The target was the 3-ketoacyl-[acyl-carrier-protein] reductase beta subunit.

Target sequence: MELNGTVSIVTGGNGGLGQRICVALAEEGSKCDVSDPAQVESLVSNVEARLGGPDILVNDAAYNKMIQFDDLDGLTYEEWCKILDINLTGPMLTTKAVAPGMRKRGRGRIVNISSIAGFAPSGSSIAYAVSKAGLNHLTRCMAVGLAPEILVNCIAPGQLEGTRATANLDPAFSRQAQLGALLKRSASKDDIADQVVAFCRTDSTTGQNLVIDAGRFFH

Starting nanobody (VHH), numbered sequentially along the chain: EVQLVESGGGLVQPGGSLRLSCAASGFTFSSYMMSWVRQAPGKGLEWIGRIGTGGTAYYNPSLKSLVTISRDNSKNTLYLQMNSLRAEDTATYYCARISKFLVEVDYWGQGTTVTVSS

Here is the predicted structure of the unmutated complex.
């Protein structure tokens, strides 16, 4: 769809990707804001009659914690629930909040930011990997449920350069990820943001998961 | 001081056409997305449409065939063209500025009244 004059919400998290996505959408003429997932429903209620609600939702808010896969004692019920709540339930609720207005207006774009951890048993924790696998499939399910008015797609990044998540990782973990990629580098925030724009413009792509990881994972 | 002043309202017969204007002052008009909103007597607000800084407009689907939103950034003016007017289009019509900082309206005009009656 044409992006000039659209309204976008990017759910915020640490690490600057949400801001970069918002900048990319704003460069295309969208009014873009980074919002807390918990505030999206009230925002939609307040603006629907006044400016026509959001046309674009990007679910980028996420939480991770390093819990080694063999450390089941560290994988507490509380951490499990927190990770799934933020990474999986959050996108479901924000999608549920924006979808009625998008459907009424006859147009919408939803882009979920997942991870390569959703495609292979790796990442910061078992809970994180499971939450992102769930988000990959939630993308497909929502695409079916919200068609034809609303297109729903997913980007699964590998390790991103210059993010807070990357800065918080063990340097050895980051180097191992880079060496395992065909391009021998981390993925670019600019490339993720450009792909968000592309998914918002396309009229023929829905229910798809696209990996951007410098050639580490093939699916 | 931010000001939005609507004009061009009045009495029109069913099937008629009317062009509303909104004169903007006190801010860089070309840098803001704008919205048209109406309120019929005894009813809540109804979104008509919005227009981006590049001039692309988006409409409430129930009104899309009846209205056209445009802007002239050189004149700091927002327009609403309405055609094939019906009695149900009787309302006060408001010009609204969309905030640069939040997804919300931050300034409203005083409104101009359109009455559709034979």
């Amino acid at each position: 769809m044409e992006l000039n004059g659209t309204v976008s919400i990017v759910t915020g998290g640490n690490g600057g990707l949400g801001q970069r996505i918002c900048v990319a959408l704003a460069e295309e003429g969208s009014k873009c804001d980074v919002s807390d997932p918990a505030q999206v429903e009230s925002l939609v209620s307040n603006v629907e009659a006044r400016l026509g609600g959001p046309d674009i939702l990007v679910n980028d808010a996420a939480y991770n914690k390093m819990i080694q896969f063999d450390d089941l004692d560290g994988l507490t019920y509380e951490e499990w629930c927190k990770i799934l709540d933020i990474n999986l339930t959050g996108p479901m609720l924000t999608t549920k909040a924006v979808a009625p207005g998008m459907r009424k207006r006859g147009r919408g774009r939803i882009v979920n930011i997942s991870s390569i951890a959703g495609f292979a048993p790796s990442g910061s924790s078992i809970a994180y990997a499971v939450s992102k696998a769930g988000l990959n499939h939630l993308t497909r399910c929502m695409a079916v449920g919200l068609a034809p008015e609303i297109l729903v797609n997913c980007i699964a990044p590998g390790q991103l350069e210059g993010t807070r998540a990357t800065a918080n990782l063990d340097p050895a973990f980051s180097r191992q990820a880079q060496l395992g990629a065909l391009l021998k580098r981390s993925a670019s925030k600019d490339d993720i943001a450009d792909q968000v724009v592309a998914f918002c413009r396309t009229d023929s792509t829905t229910g798809q998961n696209l990996v951007i990881d410098a050639g580490r994972f093939f699916h | 001081e931010v000001q939005l002043v609507e004009s061009g309202g009045g009495l029109v017969q069913p099937g008629g056409s009317l062009r509303l204007s909104c004169a903007a002052s006190g801010f860089t008009f070309s840098s803001y997305m704008m919205s048209w909103v109406r309120q019929a007597p005894g009813k809540g607000l109804e979104w008509i449409g919005r227009i981006g800084t590049g001039g692309t407009a988006y409409y409430n689907p129930s009104l899309k065939s009846l209205v056209t939103i445009s802007r002239d950034n050189s004149k700091n003016t927002l327009y609403l063209q309405m055609n094939s007017l019906r009695a149900e289009d009787t309302a006060t019509y408001y010009c609204a500025r969309i905030s640069k900082f939040l997804v919300e309206v931050d300034y409203w005009g005083q409104g101009t009244t359109v009455t559709v009656s034979s």

Every structure and binding outcome described here was computed, and none was measured.

## Variant 1: p.Thr56Val

The swap p.Thr56Val, in the binder's CDR2, increased predicted affinity. Threonine had rested against target Glu2 and Asn4, and valine kept the same partners. The two side chains are similar in shape, but valine has a methyl in place of the hydroxyl, which suggested that a nonpolar surface suited this spot. The variant became the parent, the design on which further swaps were made.

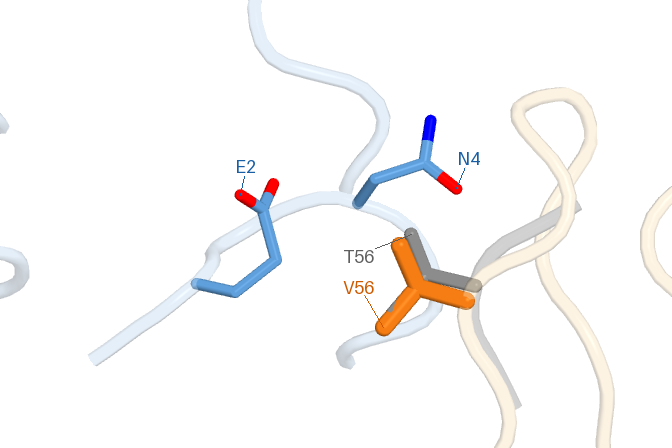
Binder p.Thr56Val beside target Glu2 and Asn4, with the old side chain in gray, the new one in orange and target residues in blue. Throughout, dashed lines are the polar contacts of just the one model drawn; the text goes by what most predictions agree on, which may be fewer bonds.

## Variant 2: p.Gly52Ala

With p.Gly52Ala in CDR2, the modelled interaction got weaker. Like glycine, alanine only grazed target Asn4 and Gly5, but its neighbors were affected. Binder Gly54 lost its backbone hydrogen bond to target Asn4, and binder Val56 and Met33 lost contact with target Glu2 and Lys31, respectively. New contacts, including those from CDR3 to target Lys31, apparently did not compensate. The added methyl may have displaced the loop, and the parent was kept.

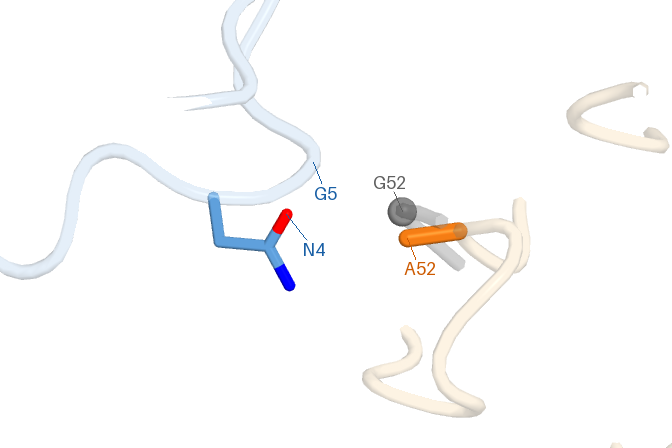
Binder p.Gly52Ala with target Asn4 and Gly5.

## Variant 3: p.Gly52Arg

At the same position, p.Gly52Arg was predicted to weaken binding greatly. The nanobody could not be placed reliably on the target, so no new contacts could be read. A long, charged side chain probably had no room where glycine had lain near target Asn4 and Gly5. Glycine stayed.

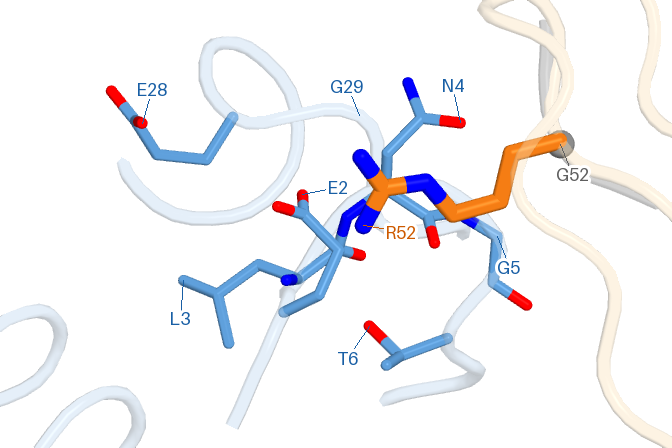
Binder p.Gly52Arg laid onto the parent's pose, with target Glu2 through Thr6, Glu28 and Gly29.

## Variant 4: p.Val56Phe

The modelled interface improved with p.Val56Phe in CDR2. Phenylalanine lay against target Glu2 and Asn4, as valine had. Even polar residues offer carbon atoms and flat amide groups for a ring to cover, so the gain plausibly came from broader contact with the same partners. This variant became the parent.

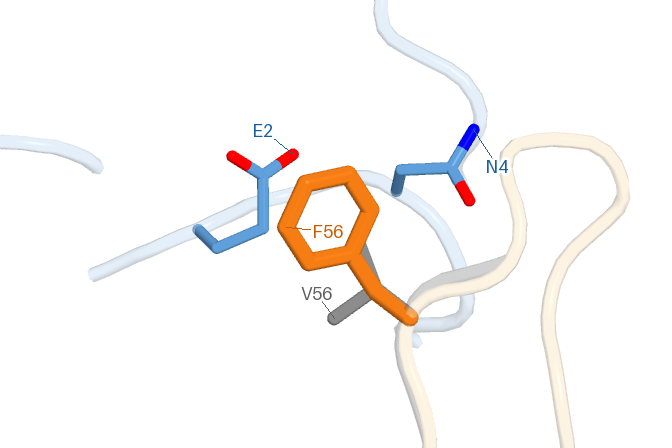
Binder p.Val56Phe next to target Glu2 and Asn4.

## Variant 5: p.Ser35Asp

Predicted affinity decreased sharply with p.Ser35Asp in CDR1. Serine had formed a hydrogen bond to the backbone of target Arg50 and touched target Leu51, whereas the variant gave no dependable arrangement of the complex. Charged aspartate cannot donate a hydrogen bond as a hydroxyl can, and burying it beside a leucine was likely costly. The swap was dropped.

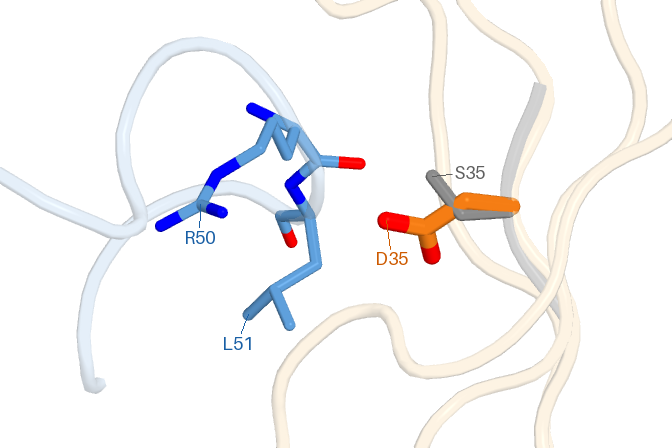
Binder p.Ser35Asp superimposed on the parent's pose, with target Arg50 and Leu51.

## Variant 6: p.Ser35Phe/p.Phe56Glu

Combining CDR1 and CDR2 swaps in p.Ser35Phe/p.Phe56Glu made the modelled interaction far weaker, and the binding geometry became uncertain. Phenylalanine at binder position 35 removed the hydroxyl that had bonded to the target Arg50 backbone and added considerable bulk. Glutamate at position 56 replaced the ring beside target Glu2 with a like charge. Either could have been harmful, but their effects could not be separated, and neither was kept.

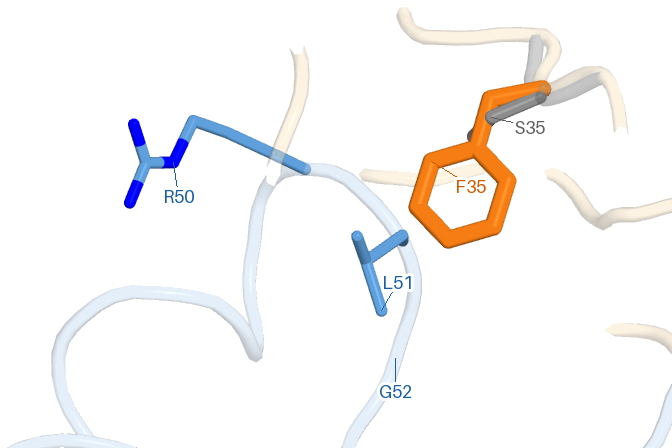
Binder p.Ser35Phe laid onto the parent's pose, with target Arg50, Leu51 and Gly52.

## Variant 7: p.Val103Ala

The CDR3 swap p.Val103Ala caused a large decrease in predicted affinity. Valine had reached a hydrophobic patch formed by target Val7, Val47 and Leu51, and had also touched Lys31 and Asp33. Alanine retained only target Asp33, to which it added a hydrogen bond from its backbone. Binder Ser35, Pro61 and Val105 lost packing as well. Uncovering the hydrophobic patch probably cost more than the new hydrogen bonding returned, and valine was retained.

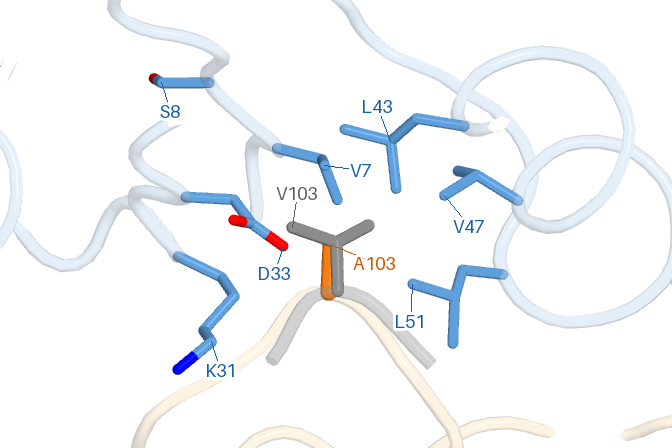
Binder p.Val103Ala among target Val7, Ser8, Lys31, Asp33, Leu43, Val47 and Leu51.

## Variant 8: p.Thr53Tyr

With p.Thr53Tyr in CDR2, the modelled interface deteriorated severely. Threonine had only brushed target Asn4, while tyrosine reached target Gly29. Elsewhere, binder Arg50 gained a hydrogen bond to the target Gly52 backbone, and binder Pro61 lost contact with target Lys104. These modest changes did not explain so large an effect. The parent stood.

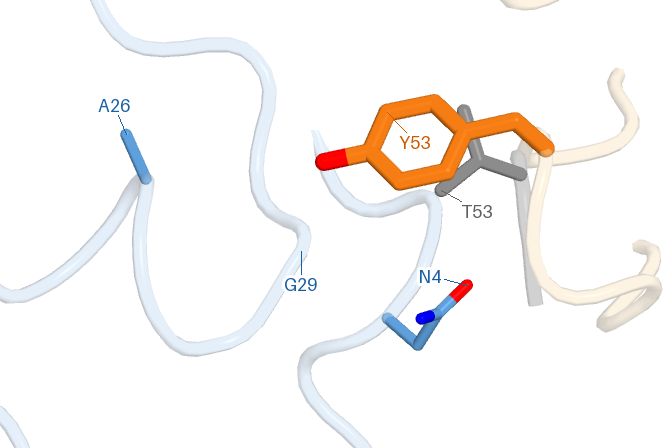
Binder p.Thr53Tyr with target Asn4, Ala26 and Gly29.

## Variant 9: p.Arg50Leu/p.Lys100Ile

The pair p.Arg50Leu/p.Lys100Ile, in CDR2 and CDR3, was predicted to weaken binding drastically and yielded no trustworthy complex. Binder Arg50 had formed a salt bridge with target Asp55, hydrogen-bonded to the backbones of target Gly5 and Leu51, and leaned on target Val7. Leucine could supply none of those polar contacts. Binder Lys100 had bonded to target Lys31 through its backbone, which isoleucine could in principle also do. Losing arginine was thus the likelier cause, although this variant did not isolate it. Both swaps were discarded.

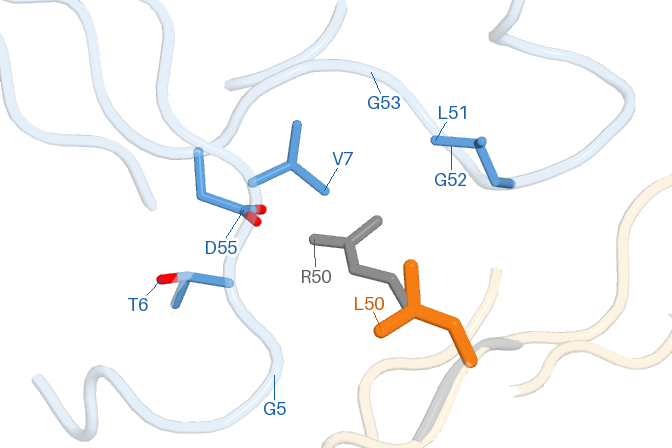
Binder p.Arg50Leu overlaid on the parent's pose, with target Gly5 through Val7, Leu51 through Gly53, and Asp55.

## Variant 10: p.Val105Gln

Predicted affinity decreased with p.Val105Gln in CDR3. Valine had rested on target Arg50. Glutamine kept that contact, bonded to the same residue's backbone and reached target Leu51. However, binder Ser35 lost its own hold on both residues, and binder Val37 lost contact with target Arg50. Glutamine seemed to compete for partners that were already well served, and it was not carried forward.

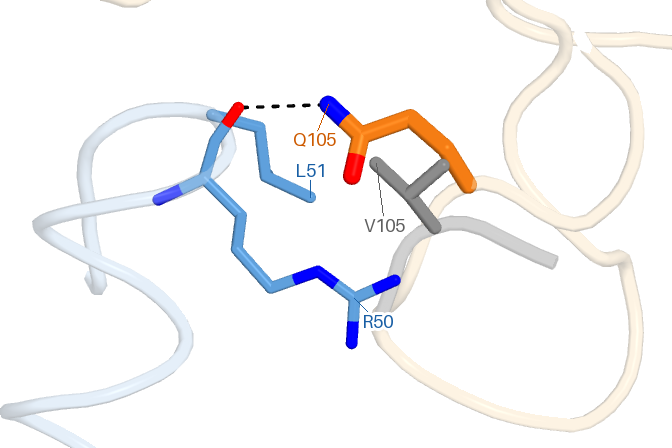
Binder p.Val105Gln beside target Arg50 and Leu51.

## Variant 11: p.Tyr58Thr

The CDR2 swap p.Tyr58Thr left predicted affinity essentially unchanged. Tyrosine had hydrogen-bonded to the backbones of target Glu2 and Asn4 and lain against Asn4, Gly5, Thr6 and Arg107. Threonine made only glancing contacts. Meanwhile, binder Arg50 gained a hydrogen bond to the target Gly53 backbone and came near the like charge of target Arg105. Either the tyrosine contributed less than its contacts suggested, or the rearrangement offset its loss. The parent was kept.

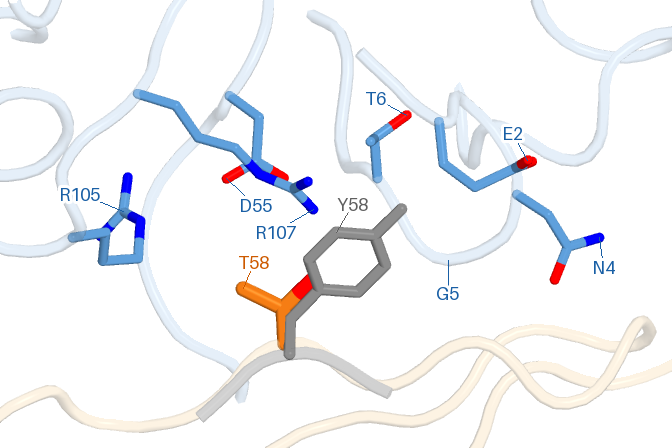
Binder p.Tyr58Thr with target Glu2, Asn4, Gly5, Thr6, Asp55, Arg105 and Arg107.

## Variant 12: p.Ser35Gly

The modelled interaction got much weaker with p.Ser35Gly in CDR1, and no reliable placement emerged. Glycine removed the side chain that had engaged the target Arg50 backbone and Leu51, without adding bulk or charge. Taken with the aspartate result, this suggested that the small, neutral hydroxyl was itself valuable, although greater backbone flexibility may also have mattered. Serine stayed.

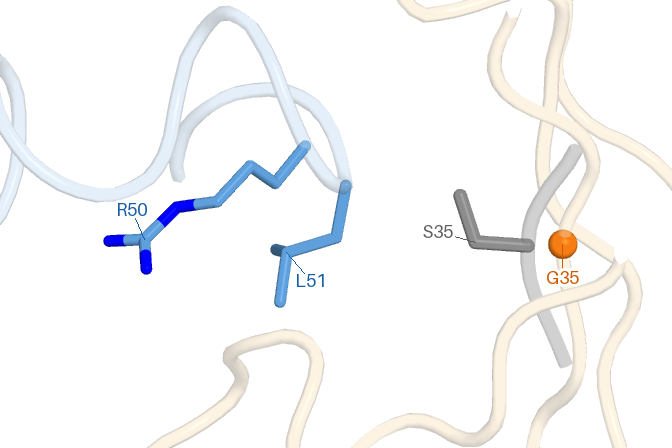
Binder p.Ser35Gly laid onto the parent's pose, with target Arg50 and Leu51.

## Variant 13: p.Gly54Asn/p.Ser99Glu

Together, the CDR2 and CDR3 swaps p.Gly54Asn/p.Ser99Glu were predicted to weaken binding. Binder Asn54 kept the backbone hydrogen bond to target Asn4 and also pressed against that residue. Binder Glu99 bonded through its backbone to target Lys31, which serine had scarcely reached. Despite these and other gains, binder Phe56 lost contact with target Asn4. That loss may have mattered, but neither swap could be blamed alone, and both were dropped.

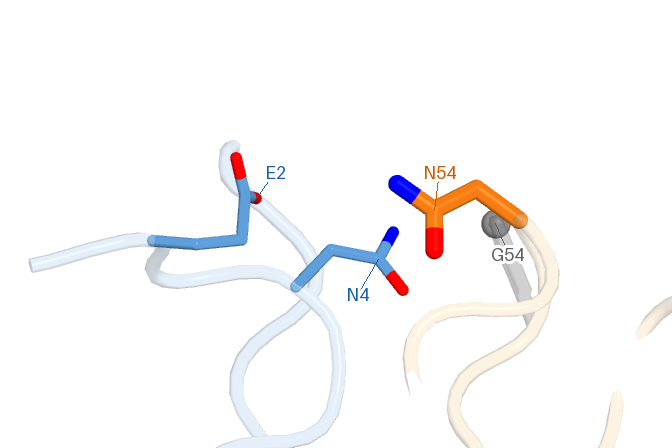
Binder p.Gly54Asn near target Glu2 and Asn4.

## Variant 14: p.Tyr58Val/p.Leu102Ile

The CDR2 and CDR3 swaps p.Tyr58Val/p.Leu102Ile were predicted to strengthen binding. Valine gave up the tyrosine's contacts and only skimmed target Gly5, Asp55 and Arg105. Isoleucine, like leucine, hardly engaged target Lys31 and Asp33. Binder Arg50 changed its contacts as it had with p.Tyr58Thr, and binder Leu45, in the framework, now met target Arg50. The nanobody may have settled more favorably, but the contacts gave no clear explanation and neither swap was tested alone. Both passed into the new parent.

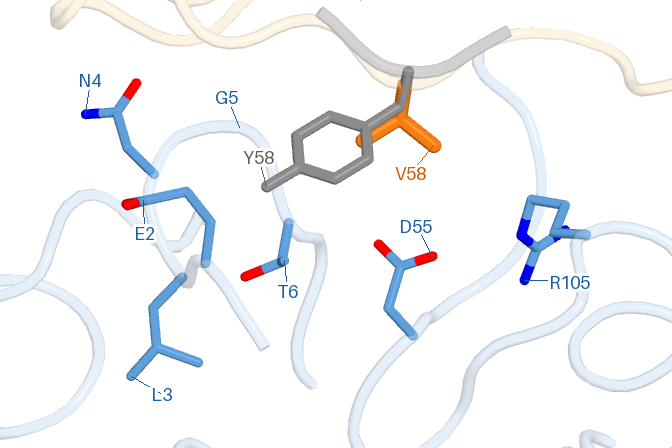
Binder p.Tyr58Val with target Glu2 through Thr6, Asp55 and Arg105.

## Variant 15: p.Arg50Trp

Predicted affinity decreased steeply with p.Arg50Trp in CDR2, and the nanobody's position became uncertain. In the parent, arginine had linked target Asp55 with the backbones of target Gly5, Leu51 and Gly53. A rigid, neutral indole could not reproduce that network, which apparently outweighed any repulsion between binder Arg50 and target Arg105. Arginine was retained.

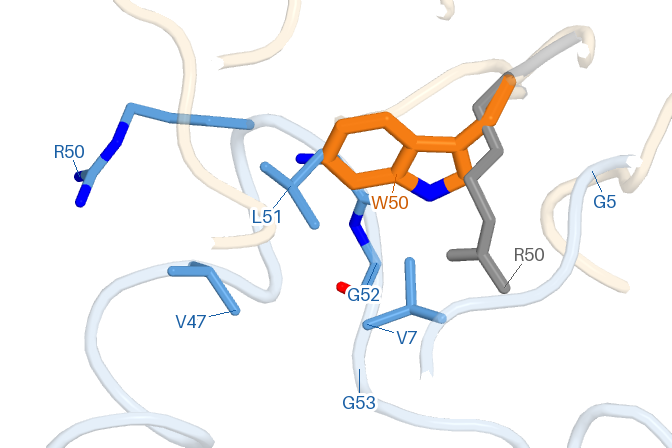
Binder p.Arg50Trp superimposed on the parent's pose, with target Gly5, Val7, Val47 and Arg50 through Gly53.

## Variant 16: p.Phe56Asp

The modelled interface deteriorated greatly with p.Phe56Asp in CDR2. The ring's contacts with target Glu2 and Asn4 disappeared, and aspartate put a negative charge close to that of Glu2. Binder Leu45 also parted from target Arg50. Repulsion and lost packing were the likely causes, consistent with the earlier gains from valine and phenylalanine here. The parent was unchanged.

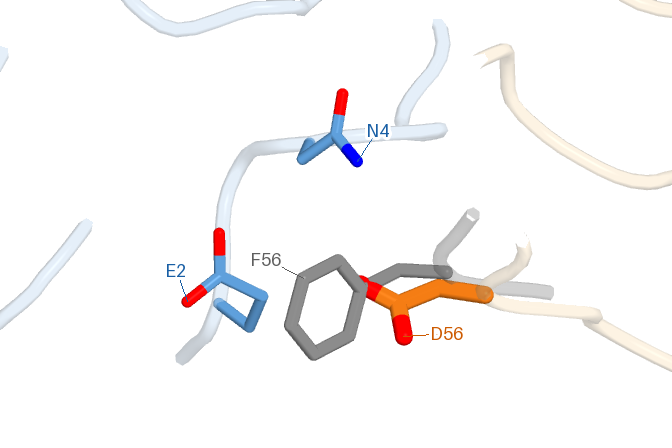
Binder p.Phe56Asp beside target Glu2 and Asn4.

## Variant 17: p.Gly52Gln

With p.Gly52Gln in CDR2, the modelled interaction became far weaker, and no credible binding geometry was found. Glycine had made little contact with target Asn4 and Gly5, yet alanine was unfavorable and both longer side chains were much more so. The position probably required glycine's small size or its backbone freedom. The swap was discarded.

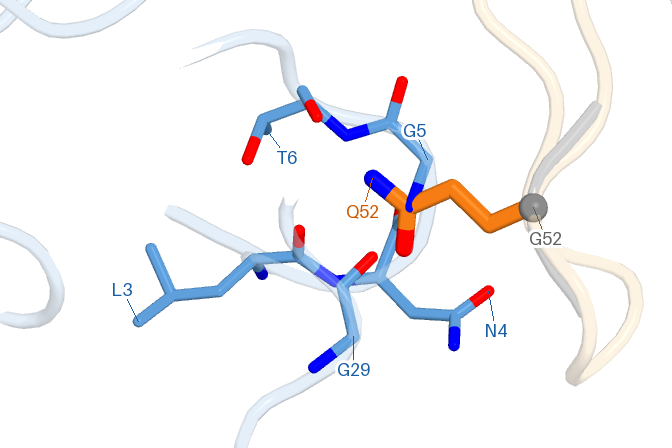
Binder p.Gly52Gln laid onto the parent's pose, with target Leu3 through Thr6 and Gly29.

## The resulting design

The best design was variant 14, which differed from the start by p.Thr56Phe/p.Tyr58Val/p.Leu102Ile. Its predicted affinity was far higher than that of the starting nanobody, and its interface was modelled with confidence.

Final sequence: EVQLVESGGGLVQPGGSLRLSCAASGFTFSSYMMSWVRQAPGKGLEWIGRIGTGGFAVYNPSLKSLVTISRDNSKNTLYLQMNSLRAEDTATYYCARISKFIVEVDYWGQGTTVTVSS

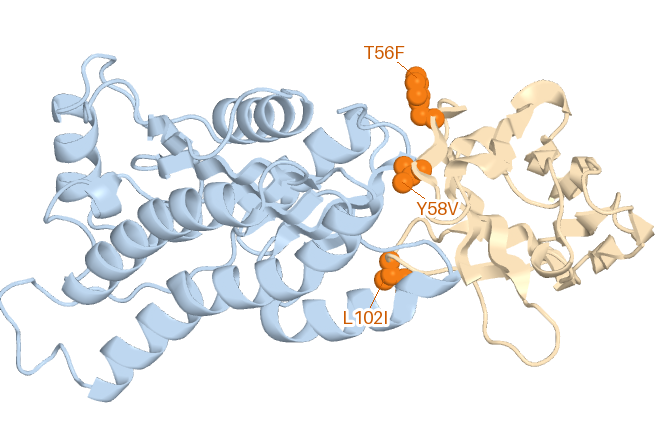
The whole final complex, with the target in pale blue, the binder in pale orange and the side chains that differ from the start as orange spheres.

The predictions favored a binder that gripped the end of a target helix and the following loop, from Ala49 to Asp55. This called for arginine at binder position 50, to pair with target Asp55 and nearby backbone groups, and for serine's small hydroxyl at position 35. Binder Trp47 hydrogen-bonded to the same stretch, while binder Val37, Leu45, Val105 and Trp108 surrounded target Arg50 and binder Glu104 formed a salt bridge with it. Of these supporting positions only 105 was varied, and valine was preferred to glutamine.

On either side, the predictions favored nonpolar side chains: valine at binder position 103 to cover target Val7, Val47 and Leu51, and phenylalanine at position 56 against target Glu2 and Asn4. Position 58 did not need its tyrosine, and valine there was favored in combination with Ile102. The changes to avoid in the binder were adding a side chain at Gly52, placing a bulky ring at 53, introducing negative charge at 35 or 56, shortening Val103, and giving up Ser35 or Arg50.